# Tuning a nanobody against Pars_1056

The target was the UPF0282 protein Pars_1056 from Pyrobaculum arsenaticum.

Target sequence: MEILPVGEESLGVRSMCLYVETRDVRILFDAGVSLAPRRFGLPPHPRELERARSVRGEIVRLAQQADIITVSHYHRDHFTPWYPSVYMATDGETYKKVYGGKKVLMKSPADLNWSQRRRHYGLAKALQEAGAKAVYADGGEWRIGGTVIRASPPLWHGPAGSKTGRVIAFAVSDGEERLVFVPDVEGPVEPEPVAFLEEVKPTVVVVGGPPTYLGWELERALQRLTEIIDIGPHTLVLAHHLLRDLAWREKIEAVLQRAEKRGVRVATYAGLLGRKDELLEAMRRDLYAAEPAAAQPAEEGIDEGD

Starting nanobody, numbered sequentially: QVQLVESGGALVQPGGSLRLSCAASGFTFSEYGMVWYRQAPGKEREWVAGVSKGGTSTSYARSVKGRFTISRDDARNTVYLQMNSLKPEDTAVYYCAAAGYWVLNKHYDYWGQGTQVTVSS

Backbone model:
Amino acid sequence: MEILPVGEESLGVRSMCLYVETRDVRILFDAGVSLAPRRFGLPPHPRELERARSVRGEIVRLAQQADIITVSHYHRDHFTPWYPSVYMATDGETYKKVYGGKKVLMKSPADLNWSQRRRHYGLAKALQEAGAKAVYADGGEWRIGGTVIRASPPLWHGPAGSKTGRVIAFAVSDGEERLVFVPDVEGPVEPEPVAFLEEVKPTVVVVGGPPTYLGWELERALQRLTEIIDIGPHTLVLAHHLLRDLAWREKIEAVLQRAEKRGVRVATYAGLLGRKDELLEAMRRDLYAAEPAAAQPAEEGIDEGD
Amino acid sequence: QVQLVESGGALVQPGGSLRLSCAASGFTFSEYGMVWYRQAPGKEREWVAGVSKGGTSTSYARSVKGRFTISRDDARNTVYLQMNSLKPEDTAVYYCAAAGYWVLNKHYDYWGQGTQVTVSS
């Protein structure tokens, strides 16, 4: 099993895009990238815009190699939109290059809130126009040669009842490695993501970590991360929300100590690539101080799904 | 045409039991997992239970685990939800769906009418 990190906050953008290859199948998880339109009262810095364009280029290139693309949920950093956007680095034709002719495993709209149902409707129409073979994946299982792909039941995006809604996780097993991609569970906080991991018994976990920069539910998230470590993967990738905080390591120190004691490697996407973390959003004030640039307008707001 | 027809909903007292059925047609039922959702008045639809193709794996929402049992009969193209120890909080319209199935219609919504379950004294 080959694992290629594509986009994440440690690589300078909002994303969890991950490329996974087995001998049987090539999977691009969550082909999305975005930038925060405001952080510290500031729009994206030119370095962030350049990084989003670079990550978008990689998403497009890898999507053309992929057999399967996932949509774990309907947040803009987890799919490619059908419209032009500066902050998502798209030109209105980009979605055809990403999804054209692909099999797409996507979250069912059955339990979405109103705003996410609108995004689902827009994306589903765009996928049809692009000639994609999209299926609702919740609780599903697919066998491709010796590779098994499994989608979780719906999981909460953070605490139960959160307005952020629900996501699905994906497990991939090739008989040697068992990778689970667990986006945007914000820790996790709820027990159901851990229960899914306990059932799969993963060797590699890629999890959307707690939003430490917002300071909520951290104690529950640390408990869940300890439970994940105790399942015994050889690698735990802590991704996404926690990497919007320069102080994230200090805020999860107990988890890092537990992982070291258990022999579990903890990494970011940048760490998997042997690179330094580049938390550009969290550094936005410092970027403007070091590389002054004219303030850019807010995002163009060409989102038909909202 | 894909059709999913839910039945077996009724008014029951707290602590009672019901068995829901969902008859499926228009696709190869045995090739897909089956799921139950529910929607209470004024609330969003929520996942209740799922069963894999072949019936080898089941999953349940925390609120129903230990009280509800999902099962399938591939010969009859039917999925079931056995609901025991019913609570007023279980009052909802119940719907079934196929996991991993593409429904080629303009609405991307293949819900039937559902079946009403009311738990009240």
């Amino acid at each position: 099993m080959e694992i290629l990190p594509v986009g994440e906050e440690s690589l300078g953008v909002r994303s969890m895009c991950l490329y996974v290859e087995t001998r049987d199948v090539r999977i691009l998880f969550d082909a999305g990238v975005s930038l925060a339109p405001r952080r510290f009262g500031l729009p994206p810095h030119p370095r962030e815009l350049e990084r989003a364009r670079s990550v978008r280029g990689e998403i497009v290139r890898l999507a053309q190699q992929a057999d399967i693309i996932t949509v774990s949920h309907y947040h803009r950093d987890h799919f490619t939109p059908w419209y032009p956007s500066v902050y998502m680095a798209t030109d209105g034709e980009t979605y055809k290059k990403v999804y054209g002719g692909k099999k797409v495993l996507m979250k069912s709209p059955a339990d979405l809130n109103w705003s996410q149902r609108r995004r689902h409707y827009g994306l589903a129409k765009a996928l049809q126009e692009a000639g994609a073979k999209a299926v609702y994946a919740d609780g599903g299982e697919w066998r491709i040669g010796g590779t098994v792909i499994r989608a979780s039941p719906p999981l909460w995006h953070g605490p139960a009842g959160s307005k952020t809604g629900r996501v699905i996780a994906f497990a991939v097993s090739d008989g040697e490695e068992r990778l689970v991609f667990v986006p945007d569970v914000e820790g996790p906080v709820e027990p159901e993501p851990v229960a899914f991991l306990e059932e799969v018994k993963p060797t590699v976990v890629v999890v959307g970590g707690p939003p430490t920069y917002l300071g909520w539910e951290l104690e529950r998230a640390l408990q869940r991360l300890t439970e994940i470590i105790d399942i015994g993967p050889h690698t735990l990738v802590l991704a996404h929300h926690l990497l919007r905080d320069l102080a994230w390591r200090e805020k999860i120190e107990a988890v890092l100590q537990r992982a070291e004691k258990r022999g579990v490697r903890v990494a970011t996407y940048a760490g998997l690539l042997g690179r330094k973390d580049e938390l550009l959003e969290a550094m936005r004030r410092d970027l403007y101080a070091a590389e002054p640039a004219a303030a850019q307008p807010a995002e163009e707001g060409i989102d038909e799904g909202d | 045409q894909v059709q999913l027809v839910e039945s077996g909903g009724a008014l029951v007292q707290p602590g009672g039991s019901l068995r829901l059925s969902c008859a499926a047609s228009g696709f190869t039922f045995s090739e897909y997992g089956m799921v139950w959702y529910r929607q209470a008045p004024g609330k969003e639809r929520e996942w209740v239970a799922g069963v894999s193709k072949g019936g080898t794996s089941t999953s349940y929402a925390r609120s129903v685990k230990g009280r509800f049992t999902i099962s399938r009969d591939d010969a009859r193209n039917t999925v079931y939800l056995q609901m025991n120890s019913l609570k007023p909080e279980d009052t909802a319209v119940y719907y079934c769906a196929a996991a991993g199935y593409w429904v080629l219609n303009k609405h991307y919504d293949y819900w039937g009418q559902g079946t009403q379950v009311t738990v009240s004294s």

Every structure and outcome here came from computer prediction, with nothing measured in a lab.

## Round 1: H107→Y

In the model, H107→Y made the binder stickier toward the target. The starting design had no reliable pose, but with tyrosine at this CDR3 position the nanobody settled into one, resting the new ring on the target's P109 and Y136. A larger aromatic face plausibly suited those two rings better than histidine did. This variant became the baseline.

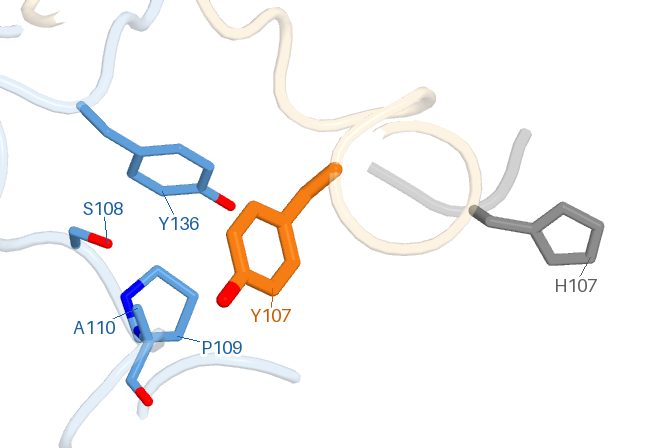
H107→Y near target S108, P109, A110 and Y136, with the old binder overlaid on the new pose (old side chain gray, new one orange, target residues blue). Dashes in these pictures mark polar contacts in a single prediction; the text follows the consensus of the predictions, so the two can differ.

## Round 2: G100→A

The predicted verdict on G100→A was a large setback. The backbone of this CDR3 glycine had hydrogen-bonded to that of target Y136, and alanine left no dependable pose. The loop may have needed glycine's flexibility or small size to get so close. G100 stayed.

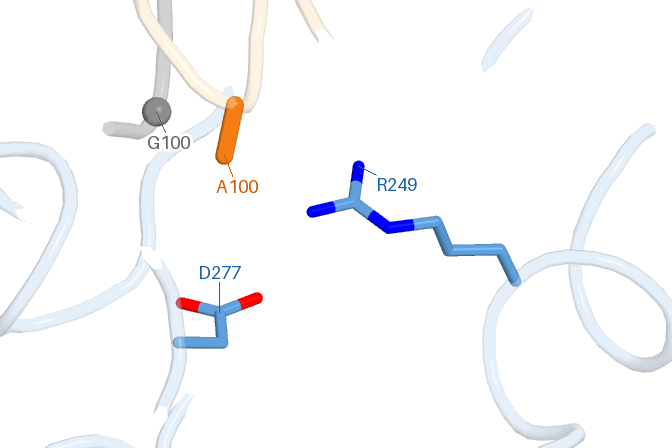
G100→A with target R249 and D277, the old binder overlaid on the new pose.

## Round 3: S59→T

In the computational screen, S59→T was predicted to weaken binding sharply. Serine in CDR2 had only grazed target P153, yet with threonine the binder's placement became uncertain. So light a contact did not explain the size of the drop, and the baseline stood.

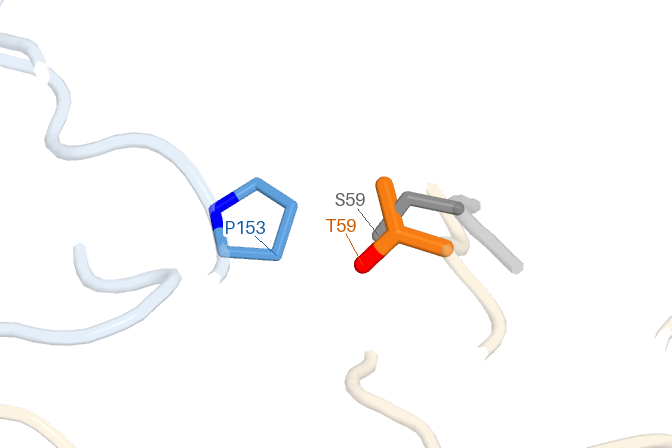
S59→T beside target P153.

## Round 4: T58→H

Against the baseline, T58→H was predicted to underperform badly. This CDR2 threonine had no consistent target contact, but histidine left the complex without a convincing arrangement. The contacts offered no explanation, and the swap was dropped.

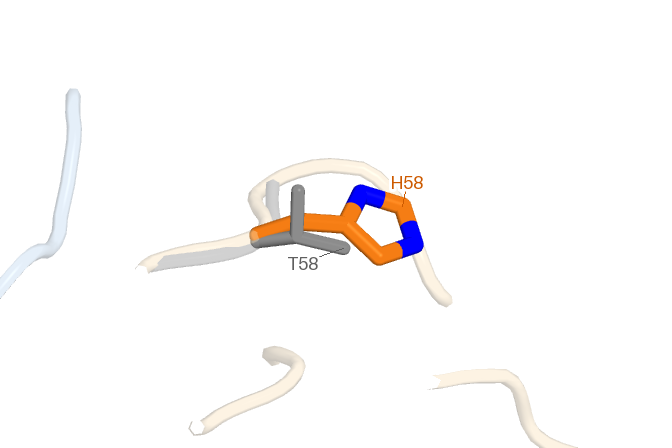
T58→H, the old binder overlaid on the new pose, with no target residue near enough to draw.

## Round 5: L104→S

L104→S made the modelled binder far less sticky. From CDR3, leucine had nestled against target A124, L127, A134 and Y136, whereas serine gave no reliable pose. A small polar side chain was probably poor cover for that hydrophobic patch. Leucine was kept.

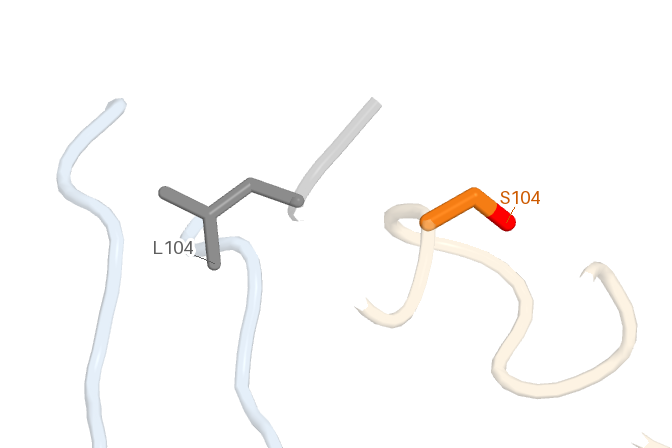
L104→S, the old binder overlaid on the new pose, with no target residue in drawing range.

## Round 6: V35→I

For V35→I, the prediction was a large improvement. Both residues only brushed target D138 from CDR1, but elsewhere binder W47 gained packing against D138, and binder W102 formed a backbone hydrogen bond with target Y136. The extra carbon may have helped indirectly, by bracing neighbouring residues. I35 joined Y107 in the baseline.

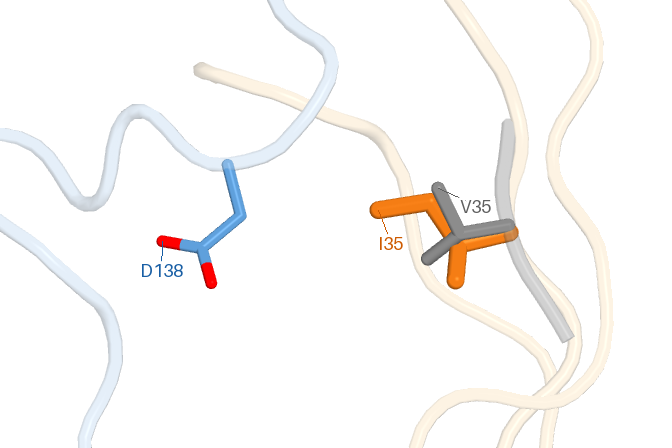
V35→I beside target D138.

## Round 7: A99→R

The screen predicted much weaker binding for A99→R. Alanine in CDR3 had sat against target G139, and with arginine no trustworthy pose emerged. Packing against a glycine means approaching the backbone closely, which likely left little room for a long, charged side chain. A99 stayed.

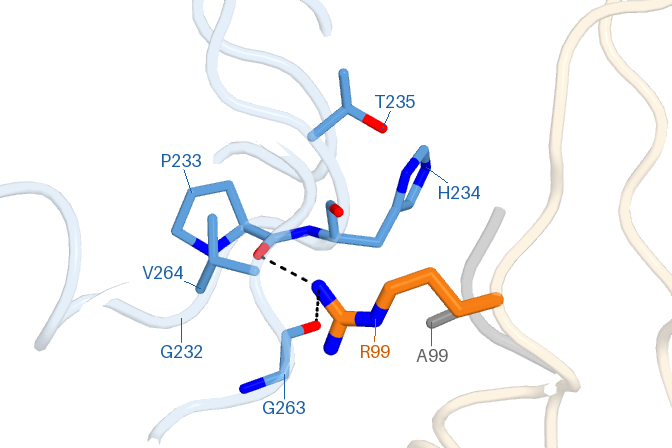
A99→R with target G232, P233, H234, T235, G263 and V264, the old binder overlaid on the new pose.

## Round 8: N105→A

N105→A fell short of the baseline in the prediction. Either residue at this CDR3 position only skimmed target Q128. Binder I35 and K53 gained packing on target D138 and E141, respectively, and binder Y37 hydrogen-bonded to target S108.

However, binder E44 lost its salt bridge to target R117, while binder W47 and A99 lost their packing on target D138 and G139. Those losses may have outweighed the gains, and the swap was set aside.

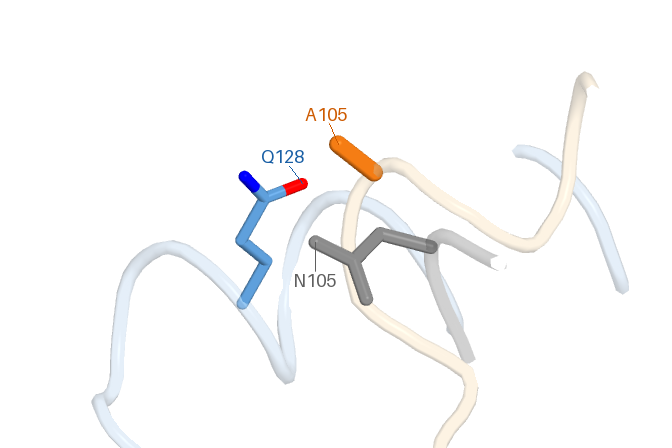
N105→A beside target Q128.

## Round 9: G100→E

In the model, G100→E left the binder far less sticky. Glycine's backbone hydrogen bond to target Y136 again gave way to an unsettled pose. Since alanine had also failed, the likely problem was having any side chain here, whatever its charge. The baseline held.

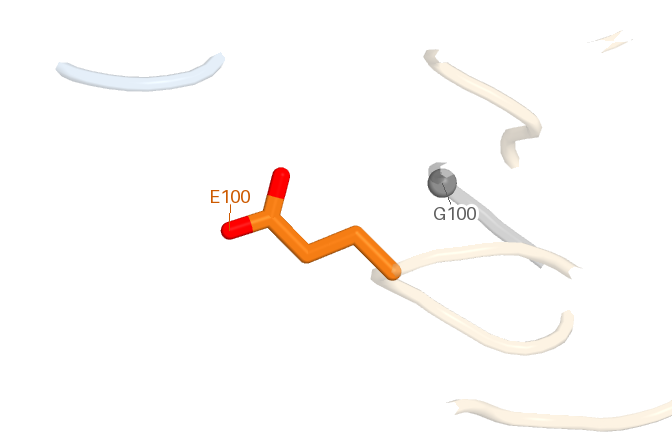
G100→E, the old binder overlaid on the new pose, with no target residue close enough to show.

## Round 10: A99→H

The computed result for A99→H was a major setback. Alanine had fitted against target G139, while the histidine variant could not be placed reliably. Together with the arginine result, this suggested a size limit, and alanine remained.

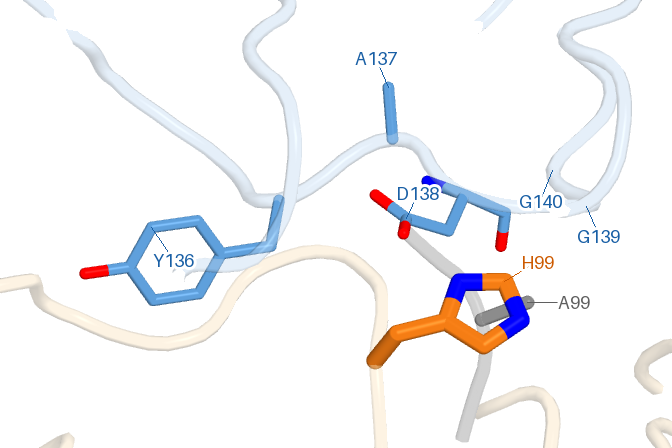
A99→H with target Y136, A137, D138, G139 and G140.

## Round 11: N105→G

In the screen, N105→G was predicted to strengthen binding. Glycine, like asparagine, hardly touched target Q128, but neighbouring binder L104 now packed against it. Because alanine had hurt here, glycine's backbone freedom seemed a better explanation than simply trimming the side chain. G105 entered the baseline.

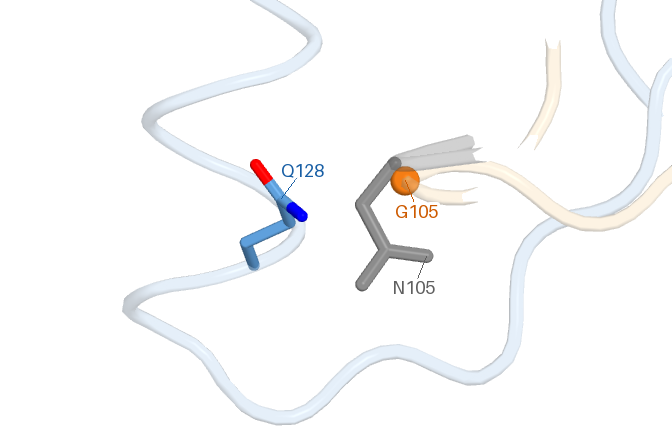
N105→G beside target Q128.

## Round 12: S57→P

S57→P was predicted to roughly match the baseline. This CDR2 position traded a hydrogen bond with target E199 for packing against it. Binder E44 and R45 picked up contacts with target N113 and A110, while E44 lost its salt bridge to target R117 and binder W47 its packing on target D138. The changes apparently cancelled out, and serine was retained.

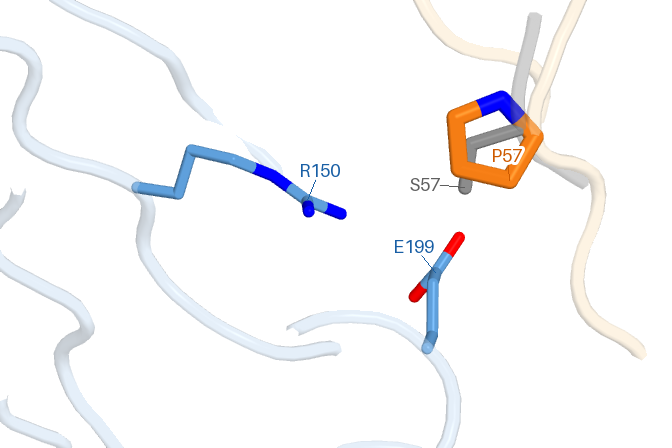
S57→P with target R150 and E199.

## Round 13: W102→L

W102→L made the modelled binder much less sticky. The CDR3 tryptophan had both packed against target Y136 and hydrogen-bonded to it, backbone to backbone. Leucine touched target A134, V135 and Y136 but lacked that bond.

Binder E44 exchanged its salt bridge with target R117 for packing on N113, and binder A99 and L104 lost their packing on target G139 and L127. The large ring may have held the loop in register, and W102 stayed.

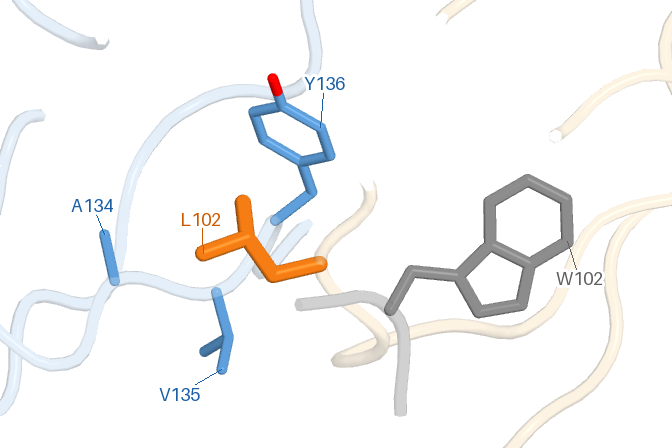
W102→L with target A134, V135 and Y136.

## Round 14: Y107→V

For Y107→V, the prediction was a large setback. Tyrosine had rested on target P109 and Y136, whereas valine met target Y121. Binder E44, R45 and W102 gained contacts with target N113, A110 and A132, respectively. Gone were E44's salt bridge to target R117, W102's backbone bond to target Y136 and binder A99's packing on target G139. Without the ring, the nanobody appeared to shift, and the swap was not kept.

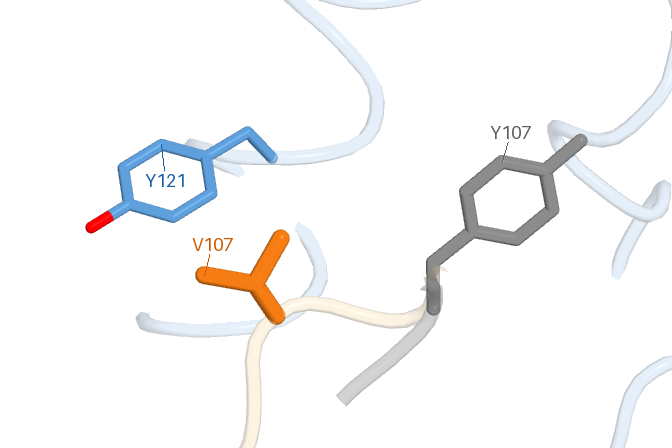
Y107→V with target Y121, the old binder overlaid on the new pose.

## What this target wants

The best design carried H107→Y + V35→I + N105→G and was predicted to bind far better than the start, with a confidently modelled interface.

Final sequence: QVQLVESGGALVQPGGSLRLSCAASGFTFSEYGMIWYRQAPGKEREWVAGVSKGGTSTSYARSVKGRFTISRDDARNTVYLQMNSLKPEDTAVYYCAAAGYWVLGKYYDYWGQGTQVTVSS

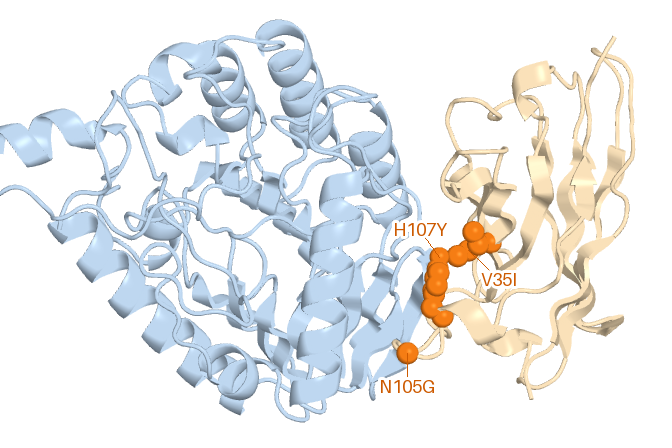
The final complex, with the target pale blue, the binder pale orange and side chains that differ from the start as orange spheres.

The predictions favored a CDR3 lying along the target strand around Y136. That meant aromatics at binder positions 102 and 107 against Y136, and a hydrophobic L104 against target A124, L127, Q128 and A134. Backbone hydrogen bonds tied W102 and L104 to the strand. The preferred supporting residues were a small alanine at 99, glycines at 100 and 105, and isoleucine at 35.

The framework also carried much of the modelled interface, though no swap tested it. Binder W47 covered target D138, G139, P153 and P154, and binder R45 bonded through its backbone to target D111. Acidic binder E44 paired with target R117, and basic binder R62 with target E190 and E192.

The predictions argued against bulk at binder position 99, side chains at 100, alanine at 105, and smaller residues at 102, 104 or 107. In CDR2, they tolerated proline at 57 but strongly favored keeping T58 and S59, despite how little either touched the target.